The target is a PEP-utilising enzyme mobile domain-containing protein from a Dehalococcoidia bacterium, or possibly one domain of it: MGQVAEPTEPKLEGDVASDKVLQGIGASRGVATGRARVILDLSEAANFHQGEILVCMMTVPPWTILFPKAEAVVTDTGSVLSNASIASREYGIPCVAATRNGTSLIKDDMLITVDGIEGTVTIED

The starting design is a helical minibinder of 79 residues: ETYWEKQKRRTTAVDAMSPAEQAEFWRQAVELSREAMRQFASLYRNGGPETEAELSARIDREFAAFADAYIAEVRRRNN

Predicted structure:
Amino acid sequence: MGQVAEPTEPKLEGDVASDKVLQGIGASRGVATGRARVILDLSEAANFHQGEILVCMMTVPPWTILFPKAEAVVTDTGSVLSNASIASREYGIPCVAATRNGTSLIKDDMLITVDGIEGTVTIED
Amino acid sequence: ETYWEKQKRRTTAVDAMSPAEQAEFWRQAVELSREAMRQFASLYRNGGPETEAELSARIDREFAAFADAYIAEVRRRNN
């Protein structure tokens, strides 16, 4: 049962989620924990380092040059057929898409766990 | 060589460049990415002669060509 007991509505990320769990779509299977890097445009790409988790709004093909460095990918929008979702599956890295506001809720250097099986992103610290 | 292996090579080569060379790479890459976003937005709104898959493949090829040419030029200058 996913019902929230509170009458005042929280965000749309899910009724049973804690204040540290974001819900999305599991777009590429796997689980990874790492430090988040929020990249809103490729002009910020130099800030993205090997082993970090890429958090962005969406991707188009030029963005996939970052994927070899990514432990996981998290996007605000998209479906299982979006560019980020398809590329993540091709590269074998976990991906959660359609979190809606992951780039707003997740901040640089947060330790997060991306679960591409369950479609969740958990803020660990 | 697979697509993934080619992309790893490009990423490694860019990471090995000087900060100034990386900044210029990303400046040009951002323009290509923004143009790509505009082309996808136009496709979704208006349709087009290309399918989504054809547009994606063409944009992939164009970016790969840019990246490879940039890497080659940086290597030439540093000889």
């Amino acid at each position: 049962m996913g019902q929230v007991a509170e009458p005042t509505e929280p965000k749309l990320e899910g009724d049973v989620a804690s204040d540290k769990v974001l819900q999305g779509i599991g777009a590429s299977r796997g689980v990874a924990t790492g430090r988040a890097r929020v990249i809103l445009d490729l002009s910020e790409a130099a800030n993205f380092h090997q082993g970090e988790i890429l958090v962005c709004m969406m991707t188009v093909p030029p963005w996939t040059i970052l994927f070899p460095k990514a432990e996981a990918v998290v996007t605000d929008t998209g479906s299982v057929l979006s560019n980020a979702s398809i590329a993540s599956r091709e590269y074998g890295i976990p991906c959660v898409a359609a979190t809606r506001n992951g780039t707003s809720l997740i901040k640089d250097d947060m330790l997060i766990t991306v679960d591409g099986i369950e479609g969740t992103v958990t803020i660990e610290d | 060589e697979t697509y993934w292996e080619k992309q790893k090579r490009r990423t490694t080569a860019v990471d090995a460049m000087s900060p100034a060379e990386q900044a210029e790479f990303w400046r040009q890459a951002v323009e290509l990415s923004r143009e790509a976003m505009r082309q996808f937005a136009s496709l979704y709104r208006n349709g087009g002669p290309e399918t989504e898959a054809e547009l994606s493949a063409r944009i992939d090829r164009e970016f790969a060509a840019f990246a490879d040419a940039y890497i080659a030029e940086v290597r030439r200058r540093n000889n």

The site centres on a largely hydrophobic stretch of the target, running from Val60 in a loop into the helical residues Pro61, Pro62, Trp63, Thr64, Ile65 and Leu66. The binder's second and third helices meet this stretch, and the second also covers target Asp41, Leu42, Ser43, Ala45 and Ala46. The first helix lies against target Thr64, Ile65, Pro68, Lys69 and Tyr91.

All structures and changes in binding described here are computational predictions, not experimental observations. Each step makes one substitution in the template, the best design so far, and is judged against it.

## Step 1: A29W

Binder Ala29, in the second helix, only grazes target Leu42. With tryptophan in its place, predicted binding is greatly reduced. The variant cannot be placed reliably on the target, which suggests that there is no room here for a large ring.

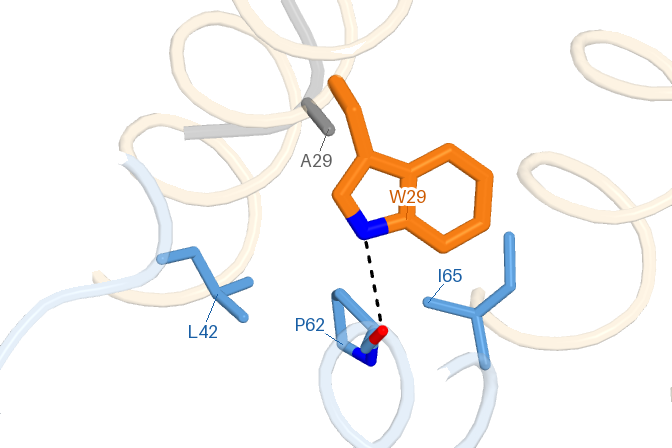
A29W near target Leu42, Pro62 and Ile65, with the old side chain in gray, the new one in orange and target residues in blue. These views use one predicted model apiece and draw its polar contacts as dashes; a bond that most other predictions lack is treated as absent in the text.

## Step 2: S33A

Alanine replaces binder Ser33, which rests against target Leu42 and Pro62 and hydrogen-bonds to Trp63. The variant comes out far behind in the prediction. Ala33 keeps only the Pro62 contact, and the binder's first helix loses some packing, although its Met37 gains target Met58. The position probably favors a small side chain with a polar tip.

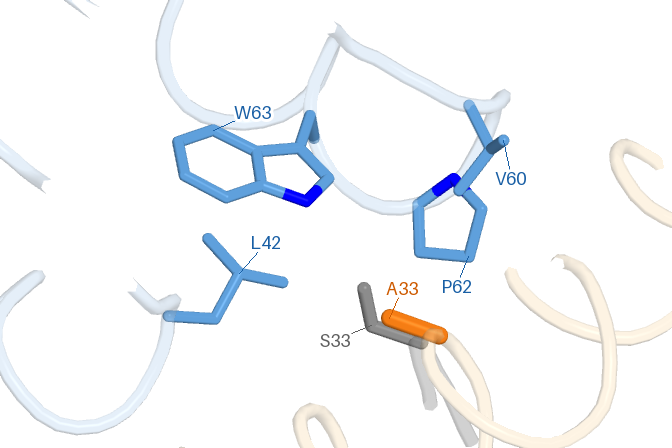
S33A with target Leu42, Val60, Pro62 and Trp63.

## Step 3: F40W

Further along the second helix, binder Phe40 lies on target Val60 and Pro61. The tryptophan variant is predicted to bind more weakly. Trp40 touches the same residues, while nearby binder Ala36 loses target Pro62. The larger ring may shift the helix without finding a new partner.

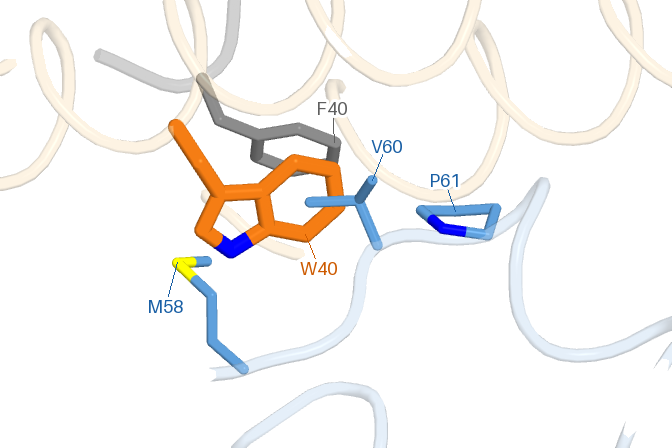
F40W beside target Met58, Val60 and Pro61.

## Step 4: I59M

Binder Ile59, in the third helix, packs against target Pro61 and Pro62. Substituting methionine reduces predicted binding. Met59 retains Pro61 but loses Pro62, so a flexible, unbranched chain seems to cover the adjacent rings less well than a compact, branched one.

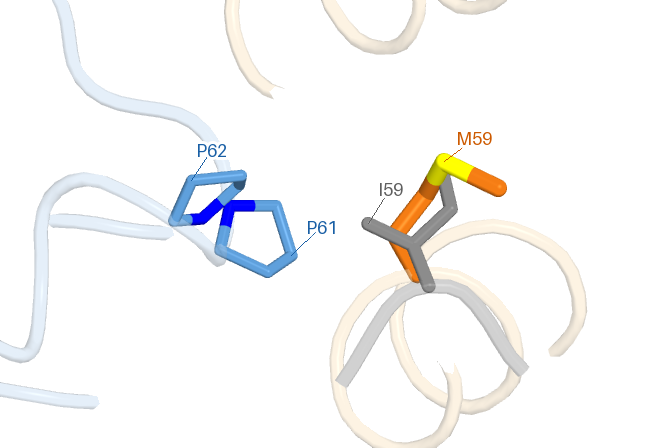
I59M against target Pro61 and Pro62.

## Step 5: I59Q

The same isoleucine over the target's prolines now becomes glutamine. This variant is expected to be a weaker binder than the template. Gln59 touches only target Pro61, and binder Asp15, Ala36 and Phe40 also lose packing. The likely cause is the lack of branching near the backbone, perhaps compounded by a polar amide on a nonpolar surface.

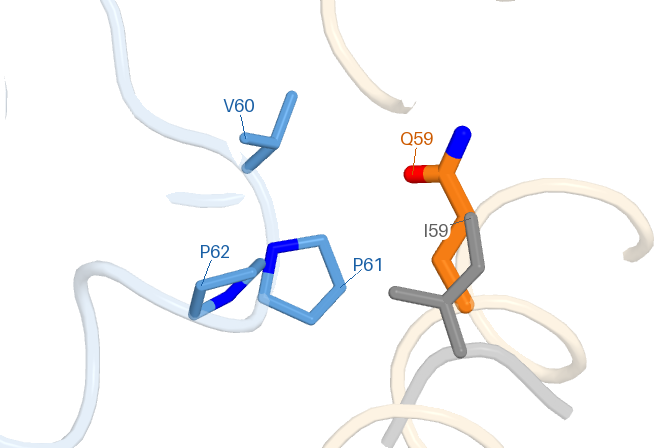
I59Q with target Val60, Pro61 and Pro62.

## Step 6: F63W

Tryptophan replaces binder Phe63, which reaches from the third helix to target Pro62 and Ile65. The design comes out behind in the prediction. The new ring keeps these partners and adds Pro61, but packing elsewhere is rearranged: among other changes, binder Trp26 loses target Leu66 and binder Ala36 loses target Pro62. The extra bulk may be accommodated at the expense of the surrounding fit.

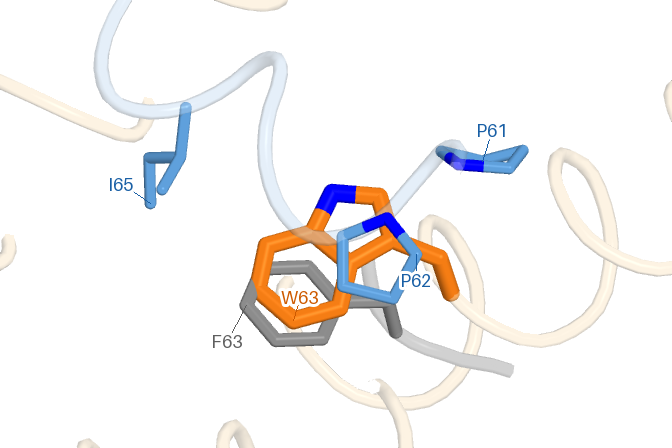
F63W with target Pro61, Pro62 and Ile65.

## Step 7: F63S

Serine is next tried in place of binder Phe63 and its ring contacts with target Pro62 and Ile65. Predicted binding falls sharply. No dependable bound arrangement emerges, plausibly because a short polar side chain leaves a hydrophobic space unfilled.

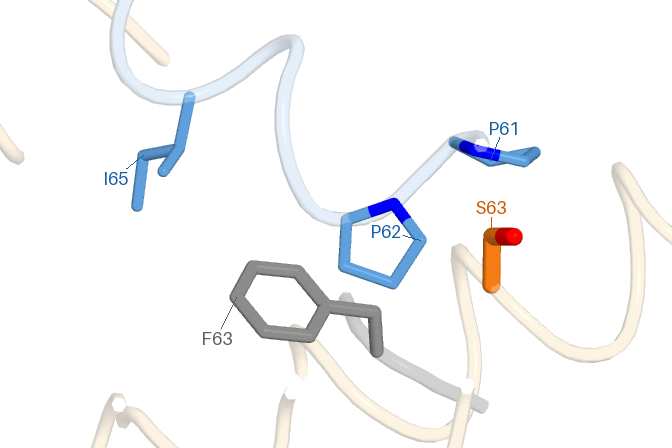
F63S laid onto the template's pose, with target Pro61, Pro62 and Ile65.

## Step 8: F25Y

Binder Phe25, in the second helix, sits against target Ile65, and tyrosine adds a hydroxyl to its ring. The variant is predicted to bind far more weakly. Its position on the target is uncertain, so contacts offer no explanation. The hydroxyl may lack space or a hydrogen-bond partner in snug, nonpolar surroundings.

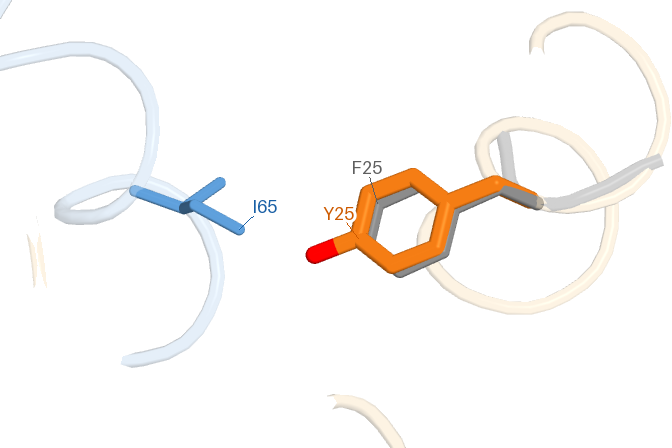
F25Y superimposed on the template's pose, next to target Ile65.

## Step 9: F63G

Glycine removes the side chain of binder Phe63, which covers target Pro62 and Ile65. A much weaker binder is expected. As with serine, the model settles on no convincing complex. Loss of the ring's packing is the probable common cause, and glycine may also destabilise the helix.

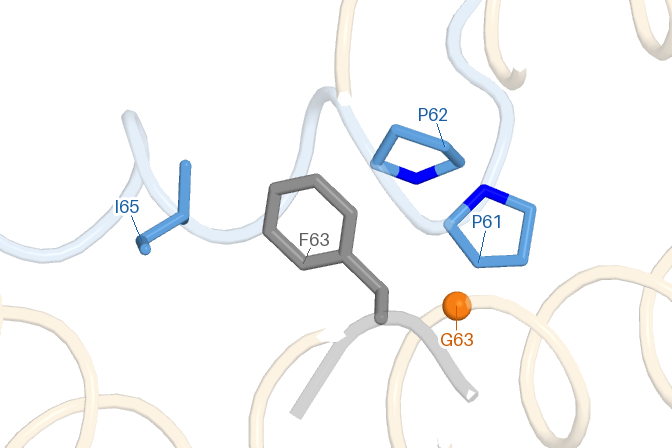
F63G near target Pro61, Pro62 and Ile65.

## Step 10: F25I

Binder Phe25, the aromatic neighbour of target Ile65, is exchanged for aliphatic isoleucine. The prediction puts this variant far behind the template. It yields no trustworthy binding geometry. Taken with the tyrosine result, this suggests that the position needs both the shape and the nonpolar character of phenylalanine.

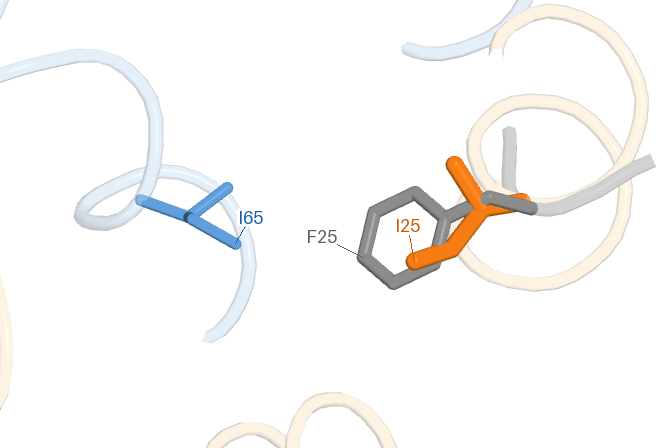
F25I laid onto the template's pose, next to target Ile65.

## Step 11: F40M

Methionine takes the place of binder Phe40 over target Val60 and Pro61. Predicted binding is reduced. Met40 makes no persistent contact with the target, and binder Gln7 and Ala36 lose packing, although binder Met37 picks up target Met58. Since tryptophan also falls short, a rigid ring of moderate size appears to suit this spot.

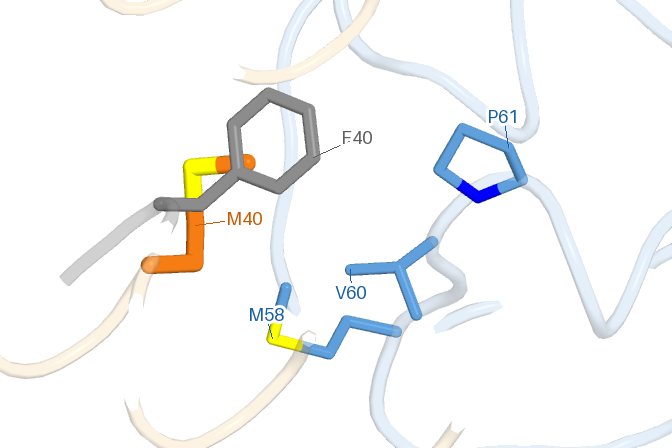
F40M beside target Met58, Val60 and Pro61.

## Step 12: R34H

In the template, still the starting design, binder Arg34 forms a salt bridge with target Asp41. With histidine here, the design is predicted to bind more tightly, and R34H is carried forward. His34 hydrogen-bonds to Asp41, while the bond between binder Ser33 and target Trp63 is lost. A shorter, less flexible side chain may engage the aspartate at a smaller cost in conformational freedom.

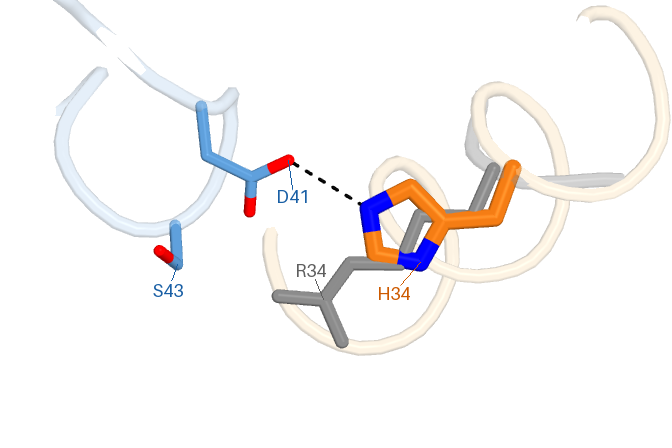
R34H with target Asp41 and Ser43.

## Step 13: T11E

Glutamate replaces binder Thr11, a first-helix residue that hydrogen-bonds to the backbone of target Ile65 and touches Pro68 and Lys69. Predicted binding is greatly reduced. Glu11 keeps the packing and forms a salt bridge with Lys69, and binder Ser33 regains its bond to target Trp63. However, the backbone bond disappears, as does binder Gln7's packing on target Thr64, Ile65 and Pro68. The new charge pair apparently cannot make up for the close seating that threonine allows.

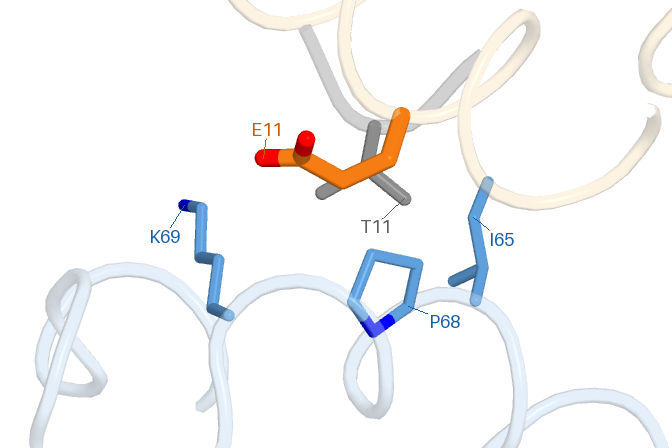
T11E with target Ile65, Pro68 and Lys69.

## Step 14: S33M

Binder Ser33, which in the current template touches only target Pro62, becomes methionine. The variant is expected to be a far weaker binder. The model finds no reliable placement for it, perhaps because the long, nonpolar chain cannot fit where the helix runs close to the target.

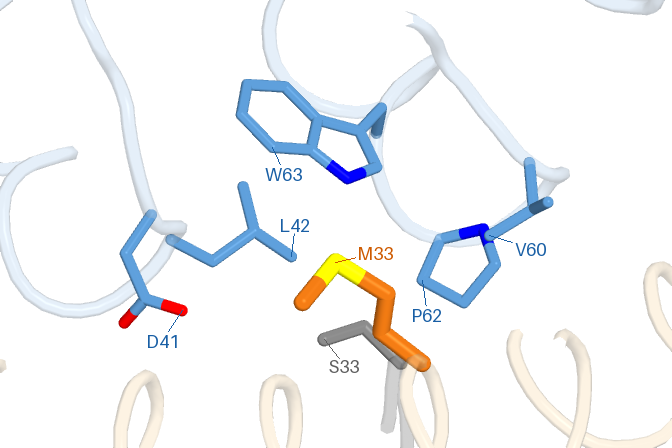
S33M among target Asp41, Leu42, Val60, Pro62 and Trp63.

## Step 15: V30A

Binder Val30, in the second helix, lies against target Leu42 and Ser43. Substituting alanine improves predicted binding, and V30A joins R34H in the template. Ala30 keeps both partners. Binder Trp26 gains packing on target Ser43 and Ala46, and binder Ser33 recovers its hydrogen bond to target Trp63, though binder Gln7 loses some packing. The smaller side chain probably lets the second helix settle closer.

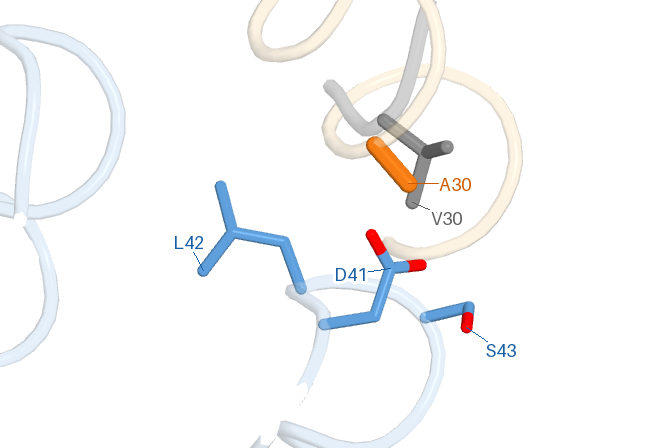
V30A with target Asp41, Leu42 and Ser43.

## Step 16: K8R

Arginine replaces binder Lys8, which leans on target Pro68 from the first helix. Predicted binding is essentially unchanged, and the template keeps lysine. Arg8 holds the same contact, while binder Gln7 gains packing on Pro68 and a hydrogen bond to the backbone of target Thr64. Either long, positively charged side chain seems adequate.

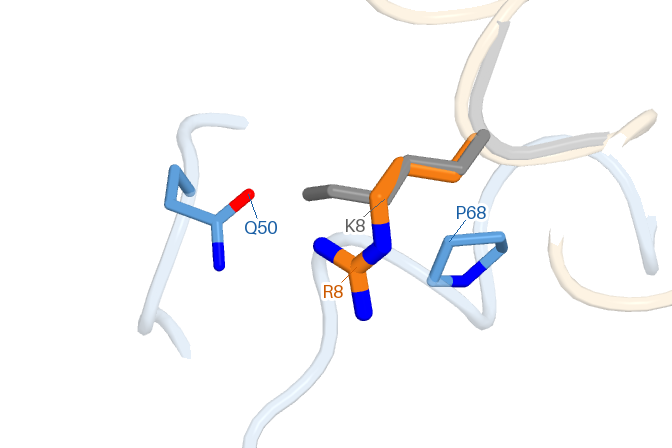
K8R near target Gln50 and Pro68.

## Step 17: S33D

Binder Ser33, now touching target Pro62 and hydrogen-bonded to Trp63, is changed to aspartate. The variant comes out about level in the prediction, so serine stays. Asp33 preserves these interactions and adds packing on target Leu42 and Trp63. Binder Trp4 also gains contacts, but binder Ala36 and Met37 lose target Val60, which may offset the gains. Unlike alanine or methionine, aspartate is both short and polar, which probably explains why it is tolerated.

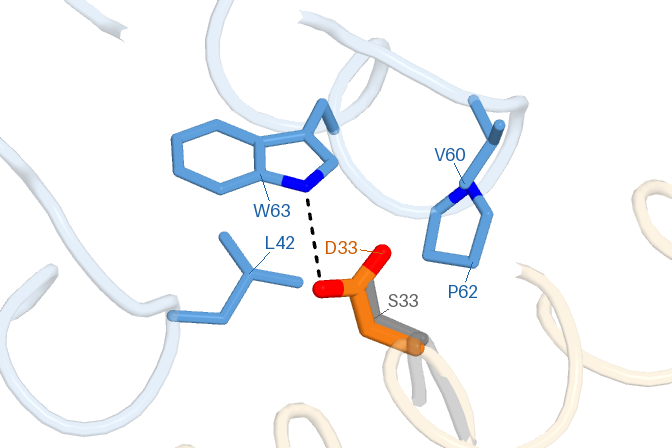
S33D with target Leu42, Val60, Pro62 and Trp63.

## Step 18: A29K

Lysine is introduced at binder Ala29, which has only marginal contact with target Leu42. The design is predicted to bind much more weakly. As with tryptophan, no well-defined complex results. That such different side chains fare alike points to size as the problem.

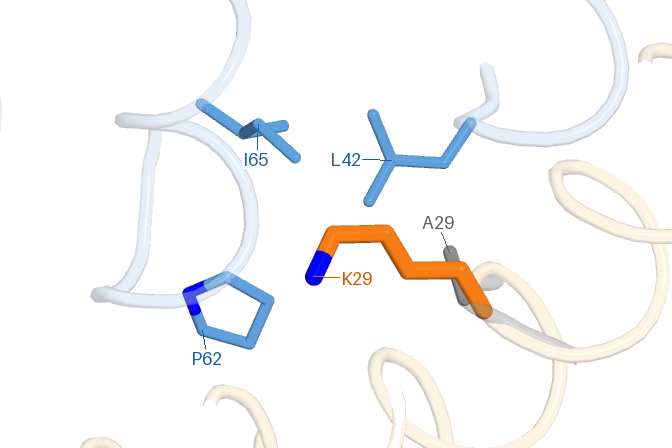
A29K near target Leu42, Pro62 and Ile65.

## Step 19: I59V

Valine shortens binder Ile59, the residue spanning target Pro61 and Pro62, by one carbon. Predicted binding stays about the same, and isoleucine is retained. Val59 touches both prolines, and binder Gln7 gains a contact with target Tyr91. Valine shares the β-branching that methionine and glutamine lack, supporting the inference that this shape matters more than length.

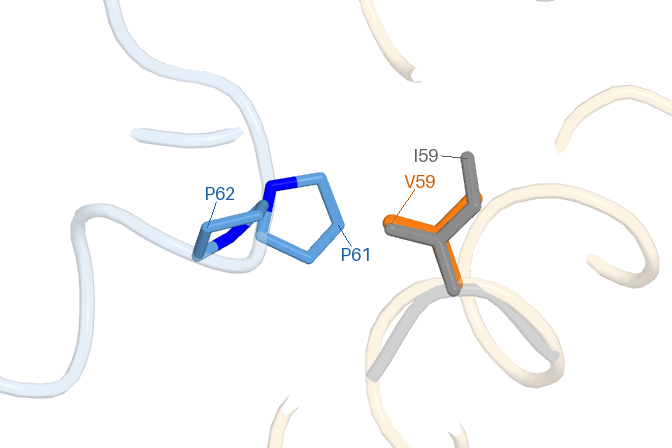
I59V against target Pro61 and Pro62.

## The resulting design

The best design overall carries R34H and V30A and is predicted to bind far more tightly than the starting design, with a confidently modelled interface: ETYWEKQKRRTTAVDAMSPAEQAEFWRQAAELSHEAMRQFASLYRNGGPETEAELSARIDREFAAFADAYIAEVRRRNN

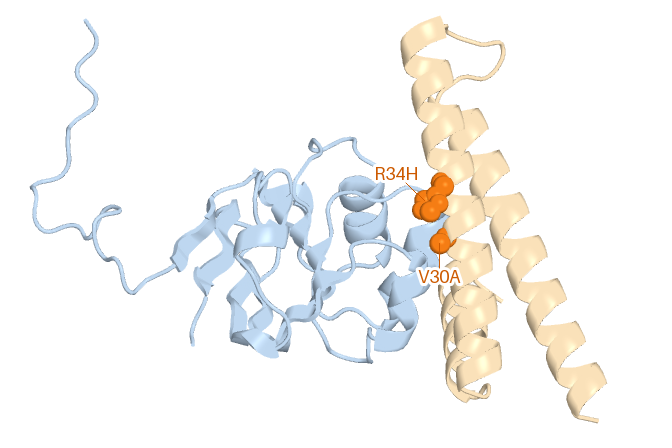
The final complex, with the target in pale blue, the binder in pale orange and the substituted side chains, Ala30 and His34, as orange spheres.

The predictions favor a binder that covers the target's Val60, Pro61, Pro62 and Ile65 with closely fitted hydrophobic side chains. Phenylalanine is preferred over every alternative tried at binder positions 25, 40 and 63, and position 59 suits a β-branched isoleucine or valine. Binder Trp26, never varied, extends this packing from target Ile65 and Leu66 to Leu42, Ser43, Ala45 and Ala46.

Where the second helix passes target Leu42, small residues are favored: alanine at binder positions 29 and 30, and a short polar serine or aspartate at 33, facing target Trp63. Histidine at binder position 34 is preferred to arginine as the partner of target Asp41. In the first helix, threonine is favored over glutamate at position 11, lysine or arginine serves at 8, and the unvaried Gln7 and Asp15 make polar links to target Thr64 and Lys69.

The predictions argue against bulky side chains at binder positions 29 and 33, against enlarging or removing the phenylalanine rings at the interface, and against long, flexible chains at 59. They also caution against judging a substitution by a new contact or salt bridge alone, since a local gain can come with a poorer fit elsewhere on this target.